User: The target is an HTH marR-type domain-containing protein from Actinomycetes, possibly just one domain of it, and the binder is a nanobody.

Target sequence: MSTEPDPATSAWMSMRRLVLELHDRRAAVSEETGMSYLRVKALHRLMAGPLPMRELSAALMTDAPYTTVMVDDLEKRGLATRKVNPSDRRSKLVEITPAGRGVARKAEQVQSAPPTAIAALSQKDLATLERTLRRLVDDTAP

Starting nanobody: QVQLVESGGGLVQPGRSLRLSCAASGYAFYLYDKAWYRQAPGKQRELVASITSSYTIYYADSVKGRFTISRDNGKNTVYLQMNSLKPEDTAVYYCNVGWEDYWGQGTQVTVSS

Co-folded model of the target and the binder:
Amino acid sequence: MSTEPDPATSAWMSMRRLVLELHDRRAAVSEETGMSYLRVKALHRLMAGPLPMRELSAALMTDAPYTTVMVDDLEKRGLATRKVNPSDRRSKLVEITPAGRGVARKAEQVQSAPPTAIAALSQKDLATLERTLRRLVDDTAP
Amino acid sequence: QVQLVESGGGLVQPGRSLRLSCAASGYAFYLYDKAWYRQAPGKQRELVASITSSYTIYYADSVKGRFTISRDNGKNTVYLQMNSLKPEDTAVYYCNVGWEDYWGQGTQVTVSS
């Protein structure tokens, strides 16, 4: 008989299973947007402000050649553009377009939709769950 | 839906400071990225500063070193501290939570002699 994990370990394992296995939204986002999940992550990051190519590569944890291919595709789709840096006319920034913002917002709606199992919890259980998760998120913030 | 109330704008002389506040209602404020935008007459709305839910911060080049974005999740509030104000900072300032395409009334900031 295996040893039962303590409640903290069990909770952590359950959260990983729910998010990464049972309700993984990456495929749904790619299907909804018609592009790779990494391209969607790029758009989402650009919502927070324009970035030079090197910083976008770092934020996405990808290499420079692949980032270039991805940004070229986003430009071709009209979802991002390169522009001259106002502070340094020799460098270029990648910036999201209004159409790109629309795609990023649609992707966020898909990602944020709760699974039926969570939505179907009693109001009491939902309130307890949300309160507990909020505390955990607040306690681990920098 | 999240409701946002901006405040703290006003008329000030160049070189002075203002602190903008944006109070939000709703359960999930702590989960969302927050941003301040501004729109001057005849210009497009522009991103001034953002702070992600993981505390990554962006500032537009025109405000770096003068403006500071911060948030207080306990109060569901995001702030913009604006120091060394210039006439070109004159605009209506809007807060945005979660990158939604929904905008409130904003708060007017006017910098003039």
């Amino acid at each position: 008989m295996s040893t039962e994990p303590d409640p903290a370990t069990s909770a952590w394992m359950s959260m990983r299973r729910l998010v990464l296995e049972l309700h993984d939204r990456r495929a749904a986002v790619s299907e909804e947007t018609g592009m790779s999940y990494l391209r969607v992550k790029a758009l989402h990051r650009l919502m927070a402000g324009p970035l030079p190519m090197r910083e976008l590569s770092a934020a996405l944890m990808t290499d420079a050649p692949y980032t270039t291919v991805m940004v070229d595709d986003l430009e071709k789709r009209g979802l991002a553009t390169r522009k001259v840096n106002p502070s340094d006319r020799r460098s270029k920034l990648v910036e999201i377009t209004p159409a790109g913002r629309g795609v990023a917002r649609k992707a966020e709606q898909v990602q944020s939709a709760p699974p039926t199992a969570i939505a179907a919890l009693s109001q009491k259980d939902l309130a307890t769950l949300e309160r507990t998760l909020r505390r955990l998120v607040d306690d681990t913030a920098p | 839906q999240v409701q946002l109330v901006e405040s703290g704008g006003g008329l000030v002389q160049p070189g002075r400071s203002l602190r903008l506040s944006c109070a939000a209602s709703g359960y999930a404020f702590y989960l969302y990225d927050k941003a301040w935008y501004r729109q001057a007459p005849g210009k497009q709305r522009e991103l001034v500063a953002s702070i992600t839910s993981s505390y990554t911060i962006y500032y537009a080049d025109s405000v770096k070193g003068r403006f500071t974005i911060s948030r207080d999740n306990g109060k569901n509030t995001v702030y913009l501290q604006m120091n060394s104000l210039k006439p070109e900072d004159t605009a209506v300032y809007y807060c945005n939570v979660g990158w939604e395409d929904y905008w409130g009334q904003g708060t007017q900031v006017t910098v003039s002699s």

Where does the nanobody sit?

Advisor: It covers a helix end and loop at target M47 to P50, a helix bearing R101 and R105, and the C-terminal stretch from R134 to P142, and it also reaches S87. The structures are computed, and every binding outcome is inferred from them without any measurement. Numbering runs sequentially along each chain and follows no antibody scheme.

User: Call the best design so far the reference, and build each step on it. The first pairs D33→Y in the nanobody's CDR1 with T56→A in CDR2. D33 grazes target H44, and T56 has no lasting contact. What happens?

Advisor: Predicted binding is far weaker, and the nanobody cannot be placed reliably on the target. Neither old residue does much at the interface, so the contacts don't explain the loss, and either mutation could be responsible.

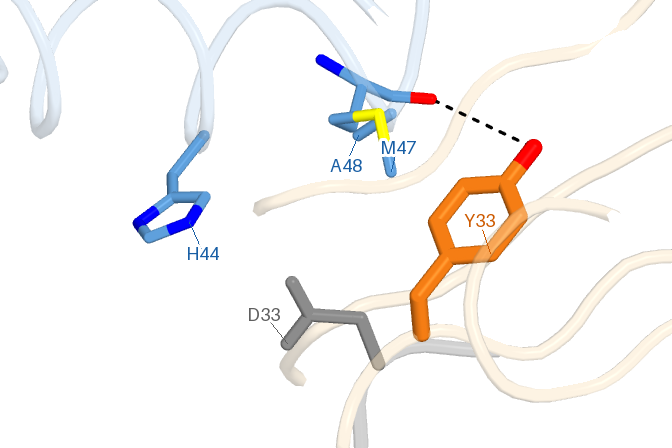
D33→Y near target H44, M47 and A48, with the old side chain gray, the new one orange and target residues blue. These views use one predicted model apiece and draw its polar contacts as dashes; only those that persist from model to model count as bonds in the text.

User: What about Y55→R with W99→F? Y55 rests on target A141 and P142. W99, in CDR3, lies against target M47 and A48, and its backbone hydrogen-bonds to R105.

Advisor: The pair ranks worse. R55 forms a salt bridge with target D139, while F99 keeps the tryptophan's contacts. Losing the ring against A141 and P142 may be the cost, though the two mutations aren't separated here.

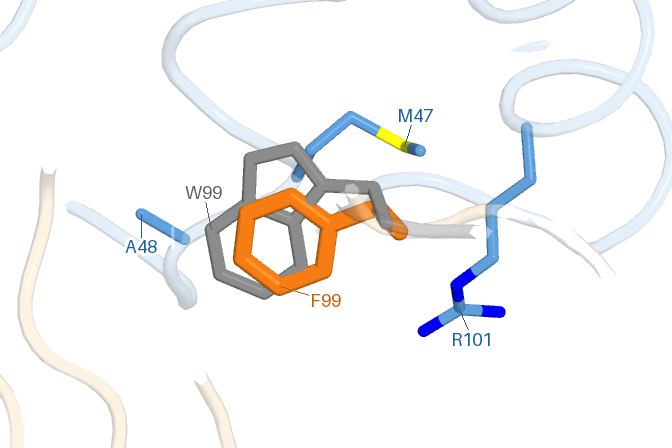
W99→F beside target M47, A48 and R101.

User: Next come Y30→W and Y58→F. Y30 leans on target R134 and V137, and Y58 covers target A48, G49 and P50.

Advisor: Together they are predicted to impair binding severely. Both new rings keep the old partners, and W30 even adds packing and a hydrogen bond with target E130. Nothing in these contacts accounts for the drop, so an extra contact is no guarantee of a better design.

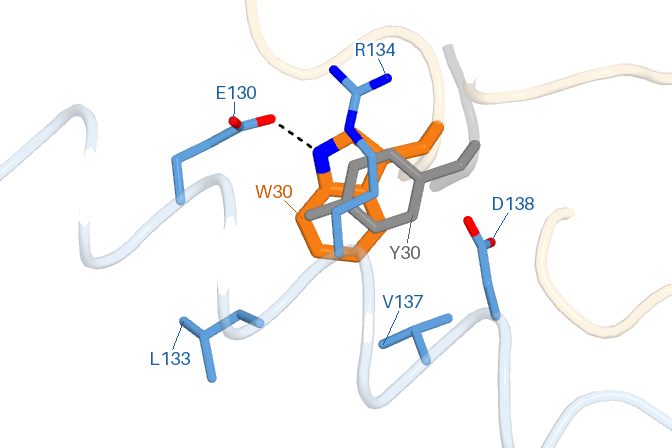
Y30→W among target E130, L133, R134, V137 and D138.

User: And D33→S with Y55→W? That changes the light touch on target H44 and the ring on A141 and P142.

Advisor: This is a much poorer predicted binder, with no dependable placement on the target. Tryptophan may be too bulky there, or the aspartate may matter indirectly, but this step can't tell which.

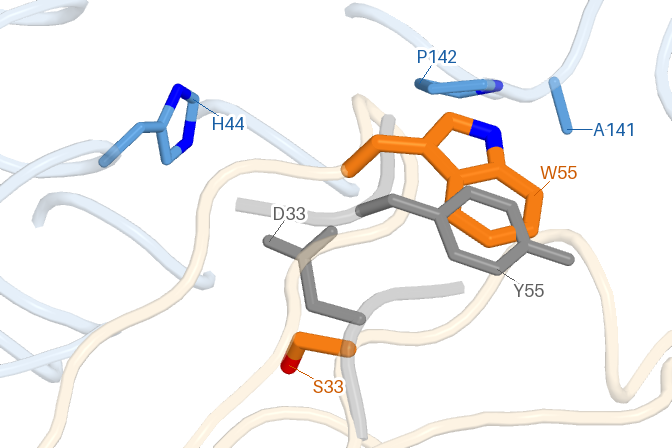
Y55→W and D33→S with target H44, A141 and P142.

User: How does Y58→L fare alone, replacing the ring over target A48, G49 and P50?

Advisor: The modelled interaction gets far weaker, and no convincing complex emerges. Glycine and proline offer a shallow surface suited to a flat aromatic ring, which a shorter, branched leucine probably cannot cover.

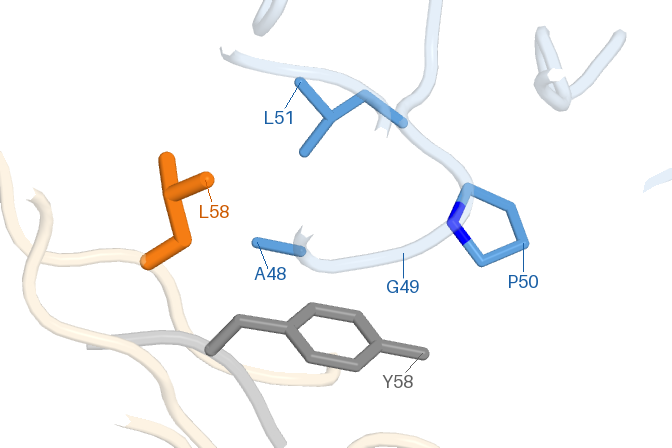
Y58→L next to target A48, G49, P50 and L51.

User: Take S50→G, in CDR2. The serine touches target A48 and hydrogen-bonds to its backbone.

Advisor: It ranks far worse, and the nanobody's position becomes uncertain. Glycine has no hydroxyl to offer, so the likely cause is the loss of a small polar anchor at the end of the target helix.

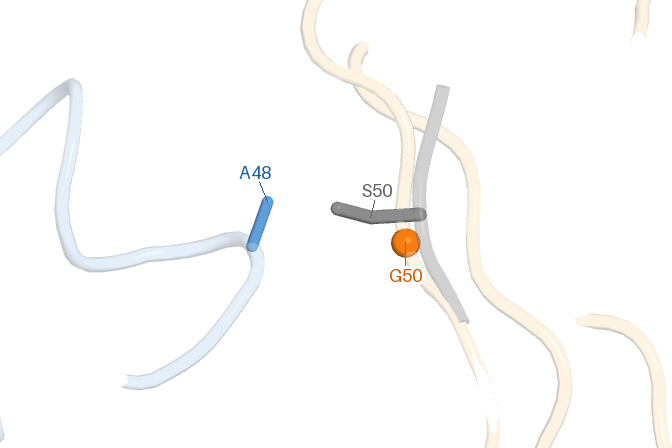
S50→G beside target A48.

User: What does Y55→F do, given that the tyrosine sits on target A141 and P142?

Advisor: Predicted binding is about the same, so the starting design remains the reference. F55 meets the same two residues, suggesting that the ring does the work and the hydroxyl is dispensable.

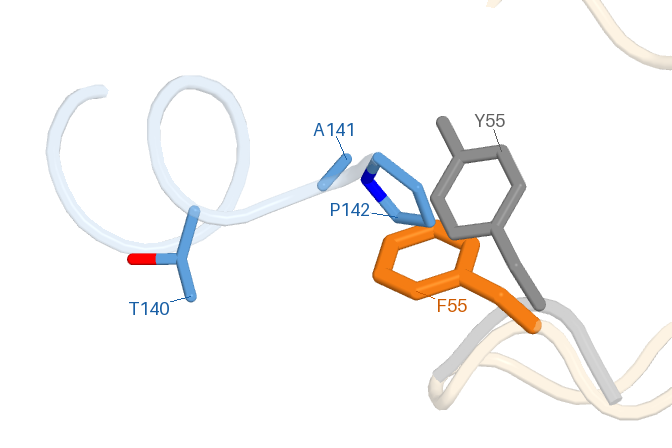
Y55→F alongside target T140, A141 and P142.

User: Now combine W99→F with E100→L. W99 contacts target M47, A48 and R105, while E100 only brushes R105.

Advisor: This is predicted to improve binding, and the design becomes the reference. F99 now nestles against target H44, M47 and E108, while L100 has no persistent partner. The backbone hydrogen bond to target R105 now comes from nanobody G98, and nanobody Y30 gains a hydrogen bond to target E130. The smaller ring and the change beside it may let CDR3 settle differently. W99→F also appears in a losing pair, so neither mutation earns the credit alone.

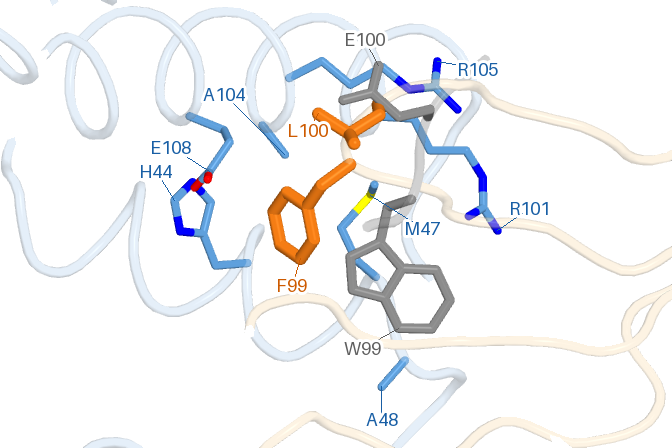
W99→F and E100→L with target H44, M47, A48, R101, A104, R105 and E108.

User: With those carried forward, what about D33→Y by itself? In this reference D33 makes no regular contact with the target.

Advisor: Predicted binding is weaker. Y33 reaches target M47 and A48, nanobody Y32 hydrogen-bonds to target E108, and nanobody D61 touches target P86. However, G98 loses its backbone bond to target R105. The added ring may disturb the seating of CDR3, which also uses M47.

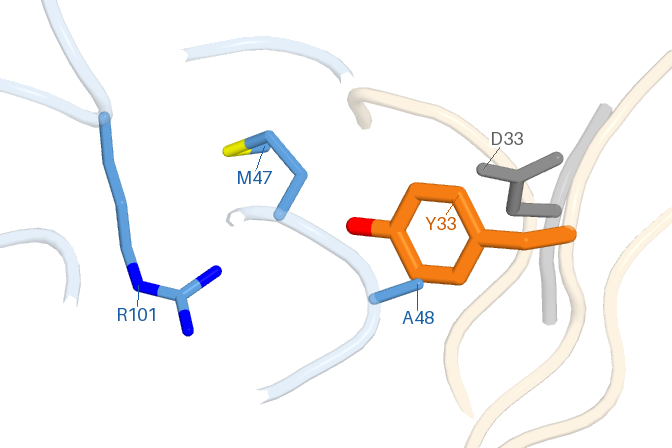
D33→Y near target M47, A48 and R101.

User: Its CDR1 neighbour also has no stable contact with the target. How does K34→M turn out?

Advisor: It ranks better, and M34 joins F99 and L100 in the reference. The methionine doesn't engage the target either, so the contacts give no reason. This position usually points into a nanobody's core, where methionine is common, and replacing a buried charge may steady the loop.

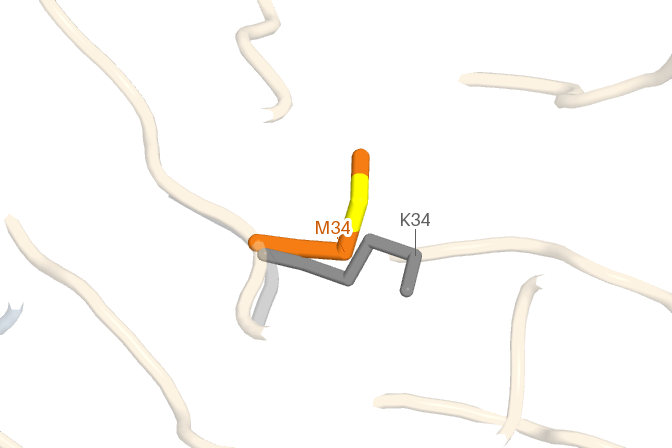
K34→M, with no target residue near enough to be drawn.

User: D101 in CDR3 lies against target R105 and forms a salt bridge with it. What follows from D101→S?

Advisor: The modelled interaction becomes much weaker. S101 still touches R105 and hydrogen-bonds to it, but the salt bridge is gone. A neutral hydroxyl seems a poor substitute for a negative charge facing this arginine.

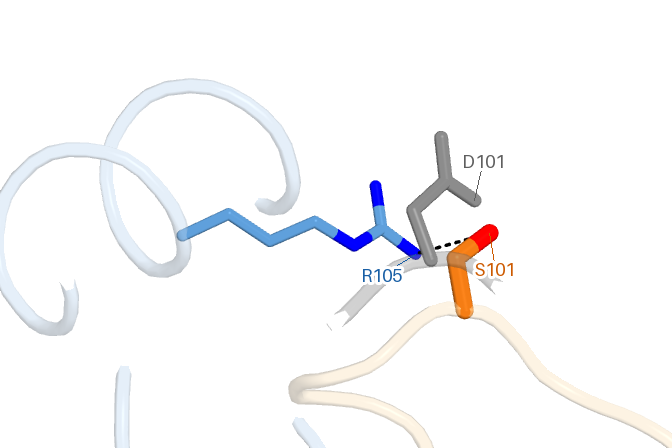
D101→S beside target R105.

User: And D101→Q, replacing that same salt-bridging aspartate with a longer side chain?

Advisor: That is a poorer predicted binder than the reference, though the drop is smaller than with serine. Q101 rests on target R105 without a salt bridge, and nanobody D61 picks up target P86. Both neutral replacements lose ground, which points to the charge as the useful feature.

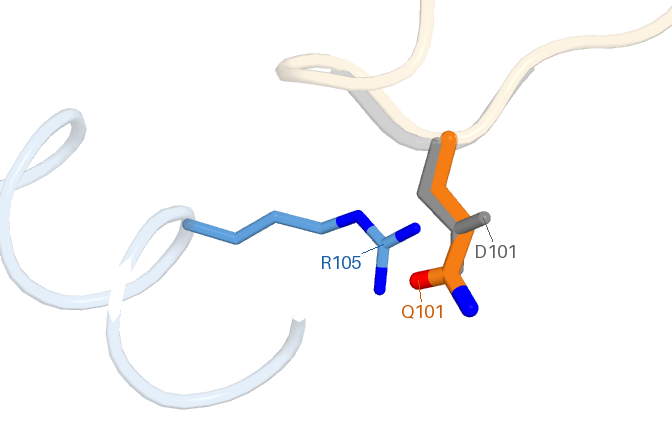
D101→Q beside target R105.

User: S54 in CDR2 just skims target P142. What about S54→D?

Advisor: The ranking is essentially unchanged, and the mutation isn't kept. D54 finds no consistent partner, although nanobody Y32 now lies against target E108. Position 54 is probably too peripheral for this swap to matter.

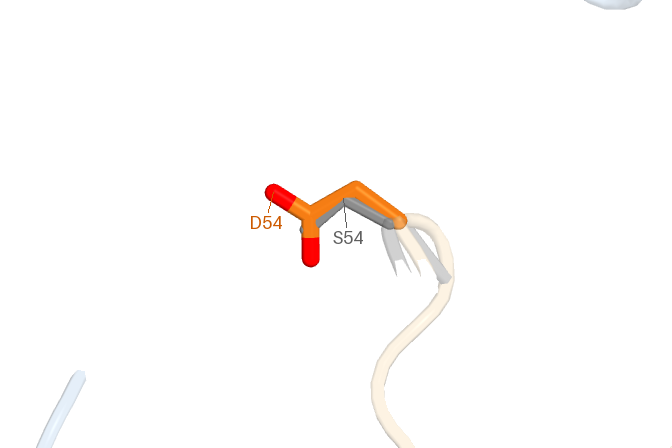
S54→D, with no target residue close enough to show.

User: How does S50→G behave in the current reference? The serine still touches target A48 and bonds to its backbone.

Advisor: It is predicted to impair binding, though less drastically than in the starting design. G50 hardly reaches A48 and the hydrogen bond disappears. Nanobody Y32 gains packing and a hydrogen bond with target E108, apparently too little to replace the serine's anchor.

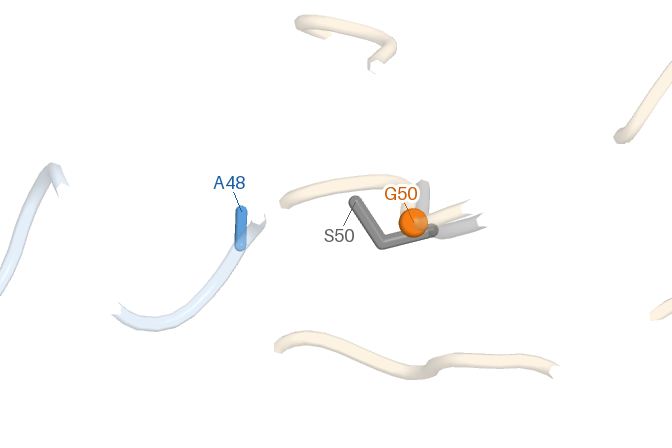
S50→G next to target A48.

User: Consider Y32→A together with Y58→F. Y32 has only a glancing contact with target E108, and Y58 lies over target G49 and P50.

Advisor: The design ranks far worse. A32 has no lasting hold on the target, while F58 stays on G49 and P50. Such small contact changes don't explain so large a loss. Y32 might support the binding loops, or the Y58 hydroxyl might matter, since both pairs containing Y58→F fare badly, but neither mutation is isolated.

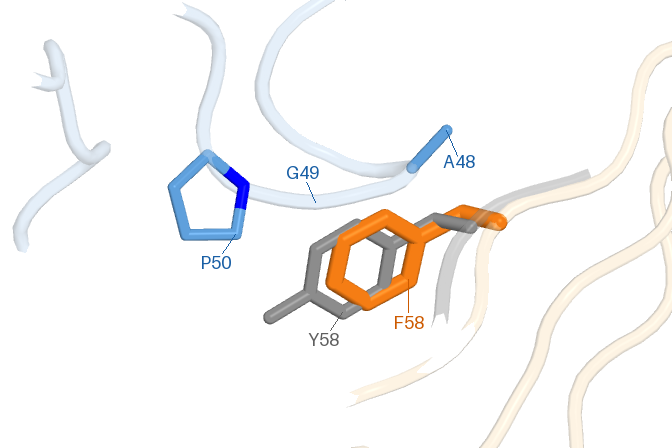
Y58→F by target A48, G49 and P50.

User: What if that tyrosine over target G49 and P50 changes alone, as Y58→W?

Advisor: Predicted binding holds about level, so the reference keeps Y58. W58 covers the same residues and adds a hydrogen bond to the backbone of target P50. Set beside the leucine result, this suggests that the loop suits a broad aromatic face, perhaps one with a polar group.

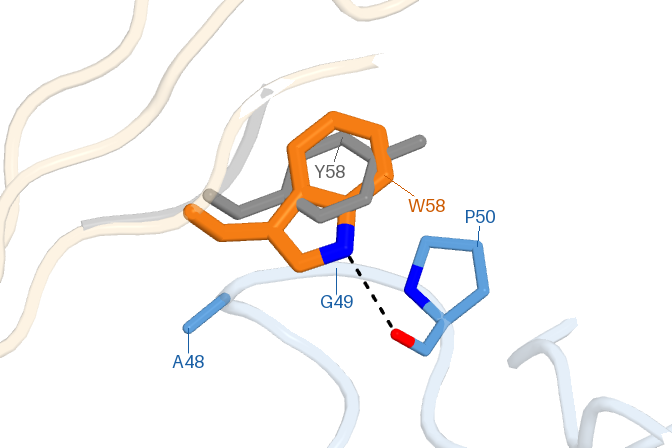
Y58→W by target A48, G49 and P50.

User: G98 in CDR3 hydrogen-bonds to target R105 through its backbone. What does G98→I do?

Advisor: It ranks about the same, and G98 stays. I98 preserves the bond, which needs no particular side chain, and adds contact with target M47. There seems to be room for isoleucine but little to gain from it.

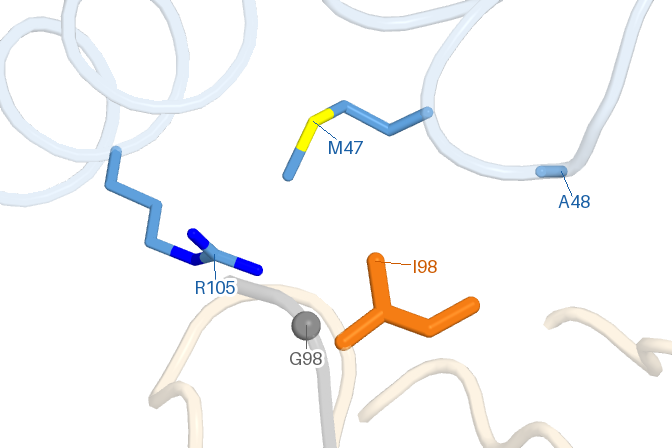
G98→I with target M47, A48 and R105.

User: Which design is best overall?

Advisor: The one carrying K34→M, W99→F and E100→L. It is a better predicted binder than the start, and its interface is modelled with confidence.

Its sequence is: QVQLVESGGGLVQPGRSLRLSCAASGYAFYLYDMAWYRQAPGKQRELVASITSSYTIYYADSVKGRFTISRDNGKNTVYLQMNSLKPEDTAVYYCNVGFLDYWGQGTQVTVSS

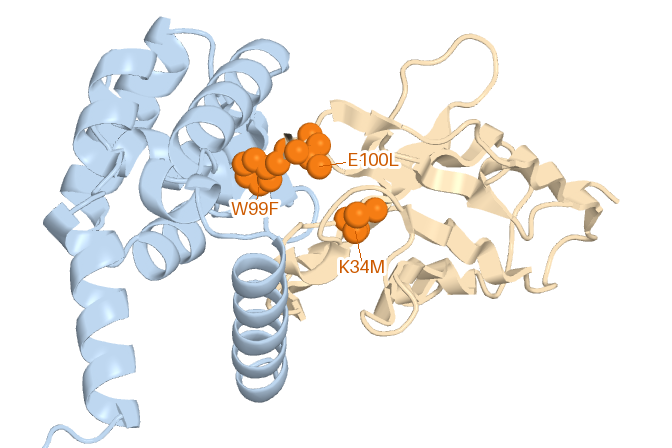
The whole final complex, with the target pale blue, the nanobody pale orange and the side chains that differ from the start as orange spheres.

User: So what does this target want from a binder?

Advisor: The predictions favor aromatic side chains spread across the site. Nanobody position 58 takes tyrosine or tryptophan over target G49 and P50, and position 55 takes tyrosine or phenylalanine on target A141 and P142. Y30 lies on target R134 and V137 and hydrogen-bonds to E130. F99, favored in company with L100, fits against target H44, M47, A104 and E108.

They also favor two polar anchors on the nanobody: S50 for the backbone of target A48, and a negatively charged D101 for target R105, which the backbone at position 98 holds too. Away from the interface, methionine is preferred to lysine at position 34.

The mutations to avoid, by these predictions, are leucine at 58, glycine at 50, tyrosine at 33 and neutral replacements at 101. Y30→W, Y32→A, D33→S, Y55→R, Y55→W, T56→A and Y58→F appear only in losing pairs, so they call for caution, though their individual effects are unknown.